# Shaping a minibinder against a phage XkdN-like protein

A phenylalanine sits in a loop just beyond one of the target's helices, a short way ahead of a run of glutamates. It belongs to a phage XkdN-like protein, and facing it we have a 91-residue minibinder. Every structure and every change in binding we discuss is a prediction, and none is a measurement.

Here is the target: MDNKKEMVTIEDILRRKEYFAKKSEETKQLYIPSLDGNIEISKPDRMLCLDAIEMEDAVEGDKYFVYEIVKSPNLKSEKLHAEFGCKDNPLDIVDVLKDNPLDIVDVLFEAGEITDIVKIATKFAGFGVVEEIEDLKN

Here is the starting binder: SEEAFEEILEALEEAREEVVEAAEEERRRARRRGVQRRPAVTFEAAGRRLELKQELSGLVGLRVLDTPVYLFFLDDDREAFRRAAREVARR

Here is the predicted structure of the unmutated complex.
């Protein structure tokens, strides 16, 4: 609709130098119903997206994606994994979380929440927001 | 051309429905088998060979086969589908 946007110049970029220096550190908070609380996610980068996509099992890809982007709570916490990964844990016949740390994502989040986190995060990373200006030579 | 765009868009919308349904079925099947594969639909439209694939939950990838063209977008973003069809039509 609005084709009145102007070309971005180097001066425009330099006016926002602090933003560009810090944009990779940008985070977003999400309310998670099953936890009755908020988590904090980072903005996924291209390499993370590609790594998750390359995983053969789609479920593992989603879990890896979530595992890497959730910054609070720390899903990589040794205390967390010890509590859910020991042999006394009824969900762990073999030390499963130790062998596959991504399973902590299934322990903490409902399947629908994992899906929603992935969707919000990919939008946060900028998928689907860039618009191409159509050729108006008609 | 506008004809190529319309043809690609129609085919892409059909492929989207097919991929979404296939992903649901794959999820049900994987509960018994353990591995959930990523469904993909290959199709032709306006002389292009295309593949739409579920990449992450809610994210699809569209490839123009035998080229380096590979577009990502949300599977519920109708404007993104229109933009993708227009980009493919230009190639």
């Amino acid at each position: 609709m609005d084709n009145k946007k102007e070309m971005v110049t180097i001066e425009d970029i330099l006016r926002r130098k602090e933003y560009f220096a810090k944009k990779s550190e940008e985070t977003k908070q999400l309310y998670i119903p099953s936890l009755d609380g908020n988590i904090e996610i980072s903005k996924p980068d291209r390499m993370l997206c590609l790594d998750a996509i390359e995983m053969e099992d789609a479920v593992e890809g989603d879990k890896y994606f979530v595992y890497e982007i959730v910054k609070s709570p720390n899903l990589k916490s040794e205390k967390l994994h010890a509590e859910f990964g020991c042999k006394d844990n009824p969900l762990d016949i073999v030390d499963v979380l130790k062998d596959n740390p991504l399973d902590i994502v299934d322990v903490l989040f409902e399947a629908g929440e994992i899906t929603d986190i992935v969707k919000i995060a990919t939008k946060f990373a900028g998928f689907g927001v860039v618009e191409e200006i159509e050729d108006l030579k008609n | 051309s506008e004809e190529a765009f319309e043809e690609i868009l129609e085919a892409l919308e059909e492929a989207r429905e097919e991929v979404v349904e296939a992903a649901e079925e794959e999820r049900r099947r994987a509960r018994r088998r353990g591995v959930q594969r990523r469904p993909a639909v290959t199709f032709e439209a306006a002389g292009r060979r295309l593949e739409l694939k579920q990449e992450l939950s809610g994210l699809v990838g569209l490839r123009v086969l035998d080229t380096p063209v590979y577009l990502f977008f949300l599977d519920d973003d109708r404007e993104a589908f229109r933009r993708a069809a227009r980009e493919v039509a230009r190639r």

The binder begins with Leu59 and Phe72 against that phenylalanine, target Phe127. Its Leu56 lies among target Ala52, Ile53, Phe65 and Val118, while its loop around position 36 runs alongside target Asp57 to Val59. We compare each variant with the baseline, the best design so far. Mutated residues are always the binder's.

## The binder loops and the target helices

Gly58 to Glu leaves the predicted hold on the target looser than the baseline's. The loop glycine only grazes target Lys119. A glutamate might pair with that lysine, but the variant cannot be placed reliably, so we can only suspect that the loop needs glycine's small size or flexibility.

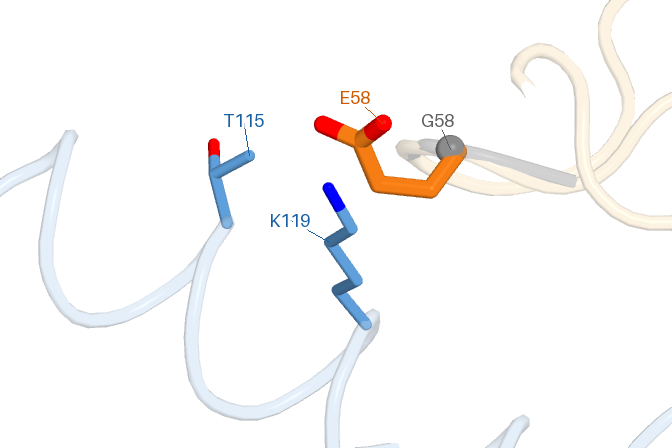
Gly58 to Glu near target Thr115 and Lys119, with the old side chain gray, the new one orange and target residues blue. Dashes in these pictures mark polar contacts in a single prediction; the text goes by what most predictions agree on, which may be fewer bonds.

The variant with Arg38 to Ile and Leu56 to His is predicted to bind far less strongly. Arg38 hydrogen-bonds to the backbone of target Ala52, Ile53 and Met55, which an isoleucine side chain cannot do, and histidine brings polarity to Leu56's greasy surroundings. Either could matter, and there is no trustworthy pose to inspect.

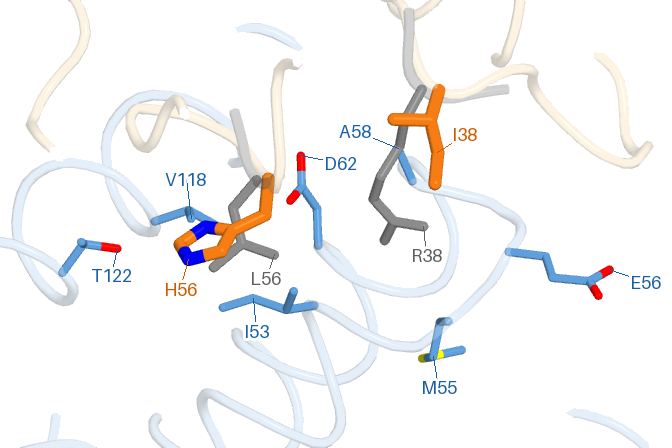
Leu56 to His and Arg38 to Ile, with target Ile53, Met55, Ala58 and Val118.

With Gln36 to Met and Ser57 to Ala, the predicted strength of binding grows. Met36 keeps the backbone hydrogen bonds to target Asp57 and Ala58 and still touches Val59. Ala57 gives up serine's hydrogen bonding to target Asp62 but stays against Thr115 and Val118. Less polar side chains may suit these spots, though we cannot divide the credit. Both mutations enter the baseline.

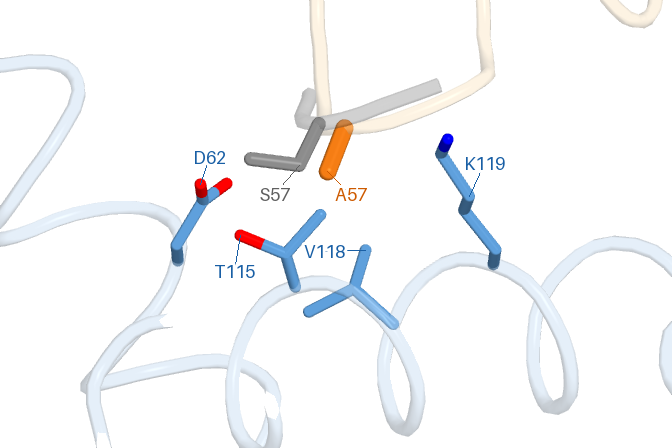
Ser57 to Ala, with target Asp62, Thr115, Val118 and Lys119.

## The acidic tail and the contacts around Asp57 and Asp62

Basically, Arg83 to His pushes predicted binding nowhere, and the baseline stands. On the binder's second helix, arginine's hydrogen bond to the backbone of target Gly128 gives way to histidine resting against Glu132. A repulsion between binder Glu87 and that glutamate also disappears, so losses and gains may cancel.

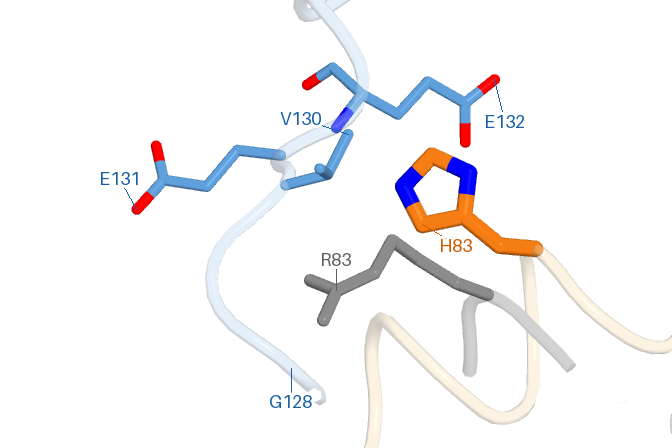
Arg83 to His, with target Gly128, Val130, Glu131 and Glu132.

For Ala57 to Gly, the computed verdict is an impaired binder. Glycine makes a backbone hydrogen bond to target Asp62 but loses the contact with Thr115 and Val118. Even a new salt bridge from binder Asp75 to target Lys119 does not compensate, suggesting that alanine's methyl fills useful space or steadies the loop.

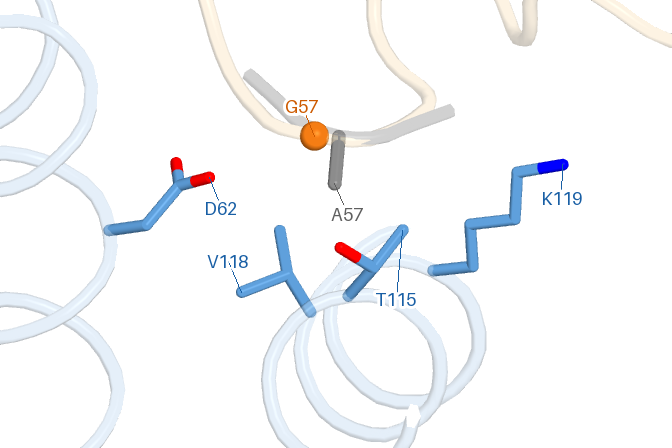
Ala57 to Gly, with target Asp62, Thr115, Val118 and Lys119.

Against the target, Val35 to Asn with Arg82 to His makes for a worse binder in the prediction. Val35 touches target Glu56 and Asp57, whereas asparagine reaches only Asp57, and binder Arg37 loses its salt bridge to Glu56. Position 82 has no lasting contact either way, which points toward the loop without proving it responsible.

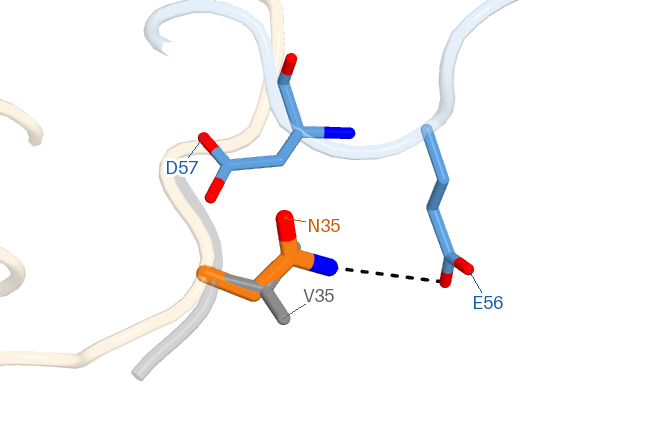
Val35 to Asn, with target Glu56 and Asp57.

Met36 to Lys with Arg90 to His leaves the modelled grip looser. Lysine retains the backbone pairing with target Ala58 and the contact with Val59, but the hydrogen bond to Asp57 goes. His90 loses arginine's faint contact with target Glu132, and carries less positive charge near that acidic tail. Both may contribute.

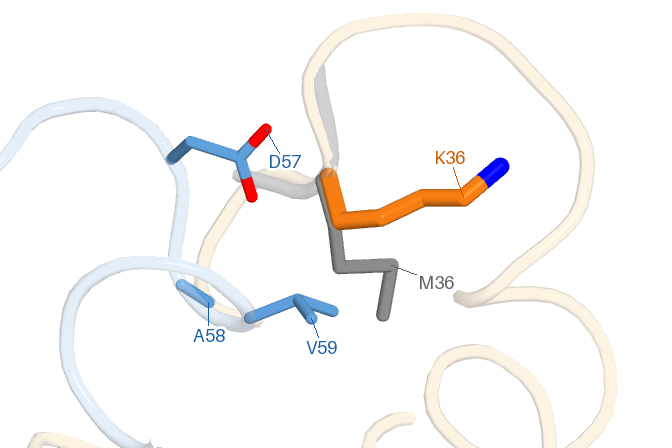
Met36 to Lys, with target Asp57, Ala58 and Val59.

## The Phe127 patch and the edges of the site

The Leu59 to Glu variant is predicted to bind less strongly. From the binder's third strand, leucine covers target Thr122 and Phe127. Glutamate hydrogen-bonds to the threonine but leaves the ring, and binder Phe72 slips off target Ile53. A polar bond seems a poor exchange for hydrophobic cover here.

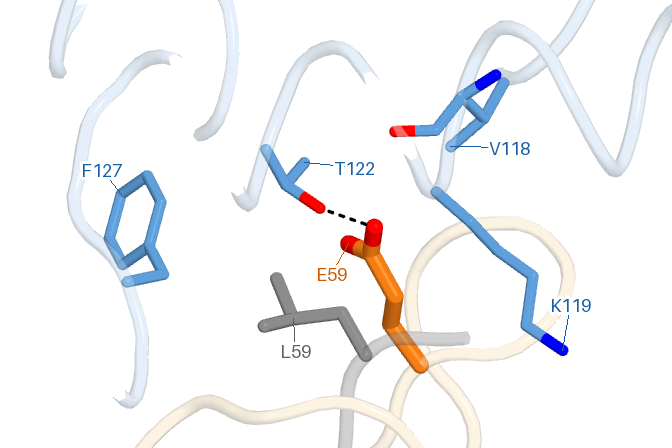
Leu59 to Glu, with target Val118, Lys119, Thr122 and Phe127.

With Arg83 to Thr, the predicted strength of binding persists, and we keep the baseline. Threonine trades the hydrogen bond to target Gly128 for contact with Val129 and Glu131. Taken with the histidine variant, this suggests a position that can meet the tail in several ways.

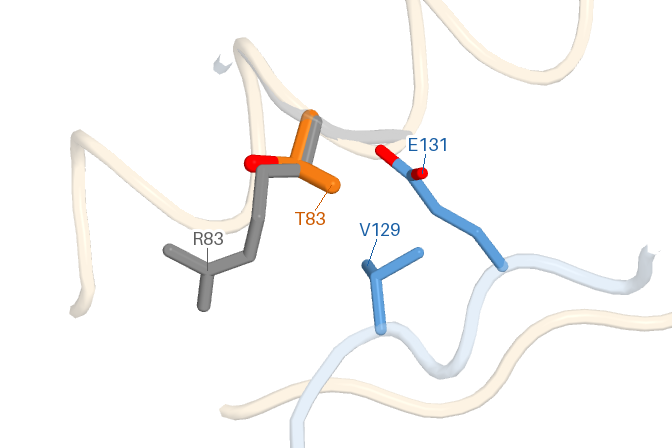
Arg83 to Thr by target Val129 and Glu131, with the old binder laid onto the new pose.

Together, Met36 to Glu and Arg86 to Ile push predicted binding sharply downward. The contacts hardly explain it: Glu36 keeps the backbone bonds, and position 86 brushes target Glu132 before and after. Both mutations make the binder more negative beside acidic stretches of the target, so electrostatics is a plausible cause.

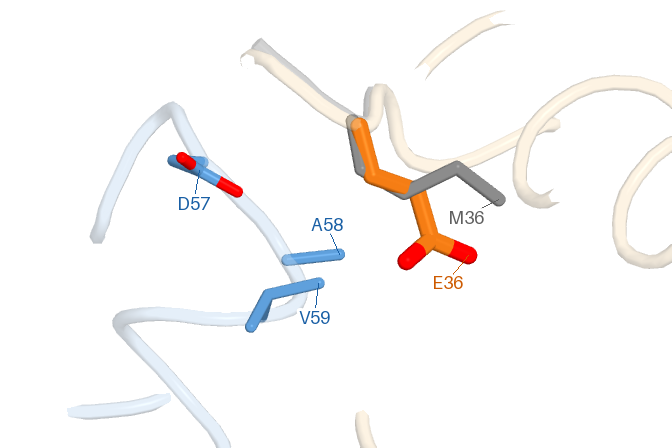
Met36 to Glu, with target Asp57, Ala58 and Val59.

For Leu74 to Lys, the computed verdict is a severely impaired binder. Leucine, on the fourth strand, lies against target Thr122, Lys123 and Phe127. The variant has no dependable pose, but a positive charge would presumably be unwelcome between an aromatic ring and the target's own lysines.

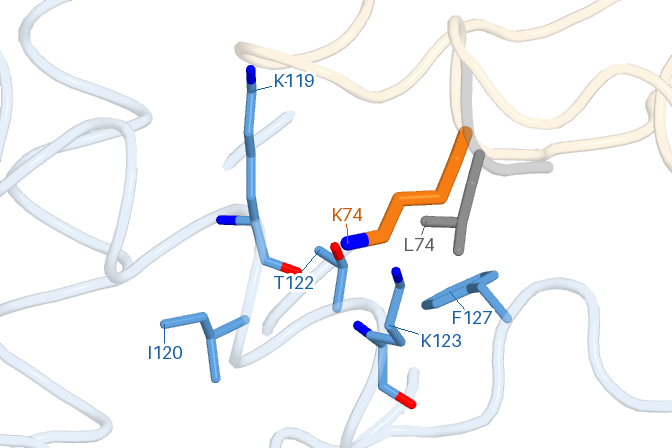
Leu74 to Lys laid onto the earlier design's pose, with target Lys119, Thr122, Lys123 and Phe127.

Met36 to Ile makes for a worse predicted binder. The backbone bonds and the contact with target Val59 survive, and binder Arg27 even gains a salt bridge to target Asp62, so the contacts offer no explanation. Perhaps branching close to the backbone suits this loop less well than methionine's flexible chain.

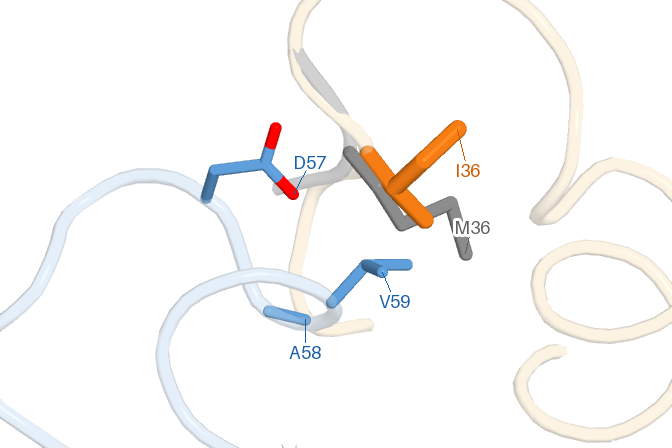
Met36 to Ile, with target Asp57, Ala58 and Val59.

Leu74 to Pro leaves the predicted hold tighter. Of leucine's partners, proline keeps only target Lys123, but look at what happens around it. Binder Leu56 reaches target Cys49, Tyr70 makes a backbone hydrogen bond to target Arg46, Asp76 pairs with Lys123, and the Glu87 repulsion fades. We can infer that a compact, rigid, uncharged residue lets the sheet settle more favorably. Pro74 joins the baseline.

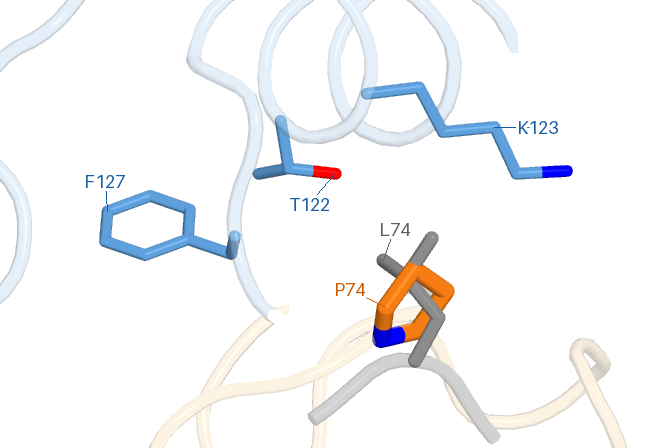
Leu74 to Pro, with target Thr122, Lys123 and Phe127.

## The sheet and the arginine loop

The variant with Arg37 to His and Leu59 to Phe is expected to bind much less strongly. Histidine reduces the salt bridge with target Glu56 to a hydrogen bond and close contact, and Phe59 touches target Thr122 but not Phe127. Binder Tyr70 and Phe72 also lose target Arg46, and Phe72 leaves Leu50. The bulkier ring may displace the sheet, though neither mutation is isolated.

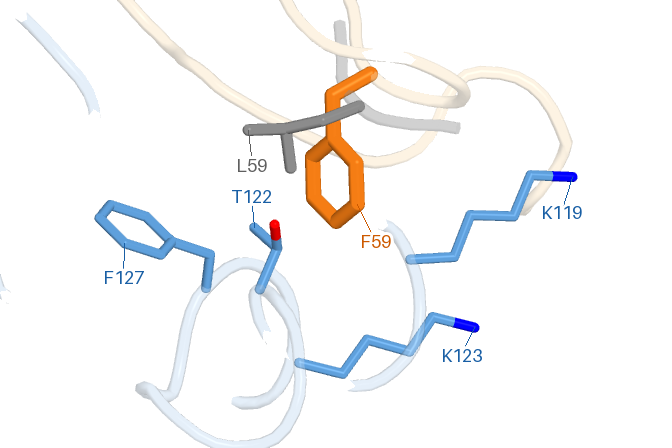
Leu59 to Phe, with target Lys119, Thr122, Lys123 and Phe127.

With Met36 to Ser and Arg38 to Gln, the predicted strength of binding shrinks greatly. Serine preserves the contacts at position 36. Glutamine still hydrogen-bonds to the backbone of target Ile53 and Met55, but misses Ala52 and no longer lies along Ile53, and binder Tyr70 lets go of target Arg46. The shorter, neutral Gln38 is a likely contributor, although Ser36 may share the cost.

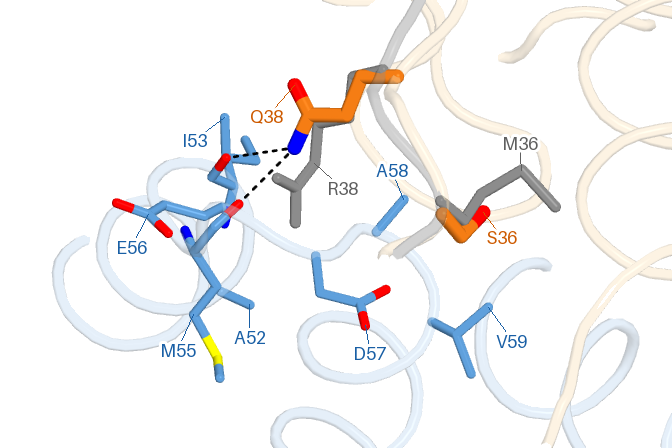
Arg38 to Gln and Met36 to Ser, with target Ala52, Ile53, Met55 and Asp57 to Val59.

Phe73 to Gly pushes predicted binding steeply downward. This phenylalanine only skims target Phe127 and Gly128, yet without it binder Tyr70 and Phe72 lose target Arg46, and Leu56 loses Cys49. Glycine is a poor strand former, so the ring probably supports the sheet that presents those residues.

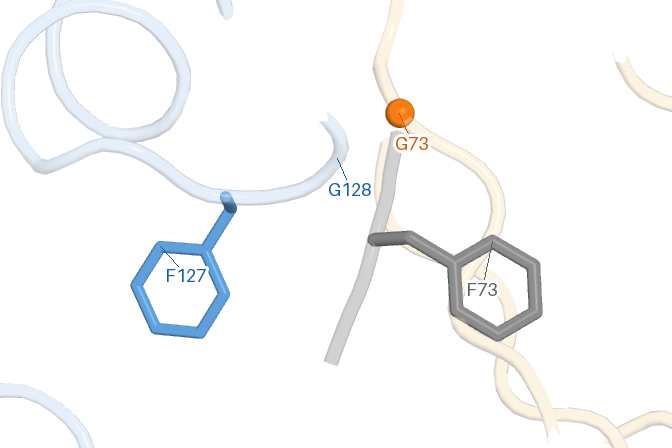
Phe73 to Gly, with target Phe127 and Gly128.

For Arg37 to Asp, the computed verdict is an impaired binder. The salt bridge to target Glu56 disappears, and aspartate merely grazes Ala58. A negative charge is presumably ill suited to facing a target loop that carries both Glu56 and Asp57.

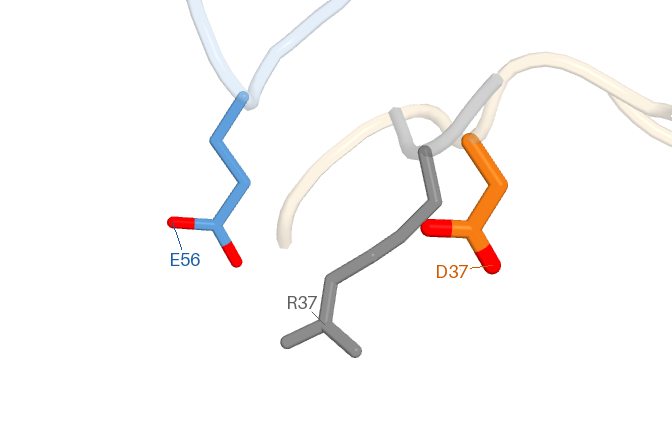
Arg37 to Asp, with target Glu56.

Arg38 to Ser makes for a far worse predicted binder, and here the position is changed alone. Serine loses the hydrogen bonds to target Ala52, Ile53 and Met55 and keeps just a trace of contact with Ala58. The sheet's contacts with target Arg46 and Cys49 go too. Arginine appears to anchor the binder by reaching the backbone carbonyls at the end of a target helix, a natural home for positive charge.

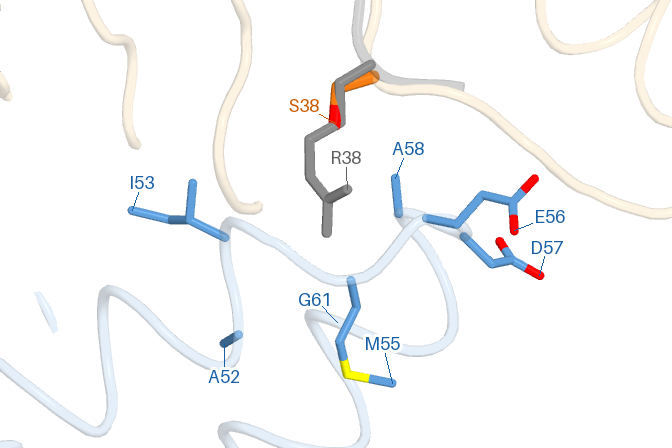
Arg38 to Ser, with target Ala52, Ile53, Met55 and Ala58.

## The second helix and Glu132

Glu87 to Arg leaves the predicted hold tighter. The glutamate has no stable contact in the baseline, whereas arginine lies against target Glu132, and binder Phe72 adds contact with target Cys49. Reversing the charge probably helps this helix approach the acidic tail. We carry Arg87 forward.

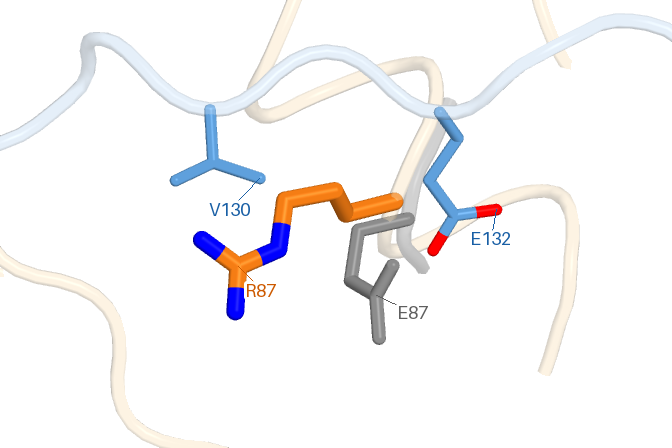
Glu87 to Arg, with target Val130 and Glu132.

## What the target wants

The best design overall combines Gln36 to Met, Ser57 to Ala, Leu74 to Pro and Glu87 to Arg. It is predicted to bind far better than the start, with a confidently modelled interface.

Here is its sequence: SEEAFEEILEALEEAREEVVEAAEEERRRARRRGVMRRPAVTFEAAGRRLELKQELAGLVGLRVLDTPVYLFFPDDDREAFRRAARRVARR

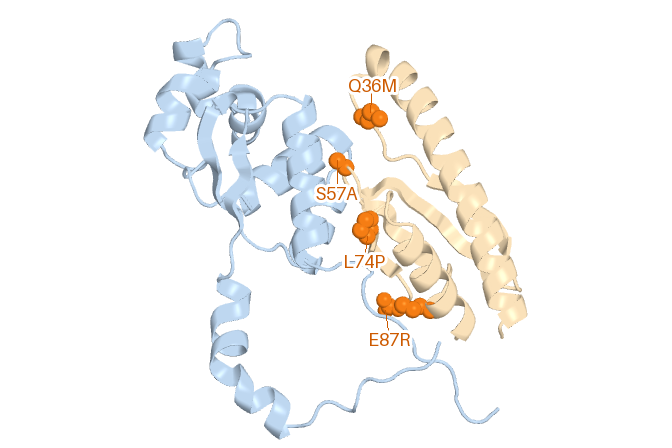
The final complex, with the target pale blue, the binder pale orange and side chains that differ from the start as orange spheres.

The predictions favor a hydrophobic center, with binder Leu56, Leu59 and Phe72 covering target Cys49, Leu50, Ile53, Phe65 and Phe127. Around it they favor glycine at 58, a small methyl at 57, phenylalanine at 73 and proline at 74.

At the edges, they favor Arg38 reaching the backbone of target Ala52, Ile53 and Met55, Arg37 pairing with Glu56, and a flexible, nonpolar Met36 beside Val59. Binder Arg87 and Arg90 meet the acidic tail, while position 83 also accepts histidine or threonine.

They argue against charge beside Phe127, acids facing the target's acidic loops, shortening Arg38, and stripping a strand of a large side chain just because it makes little contact of its own.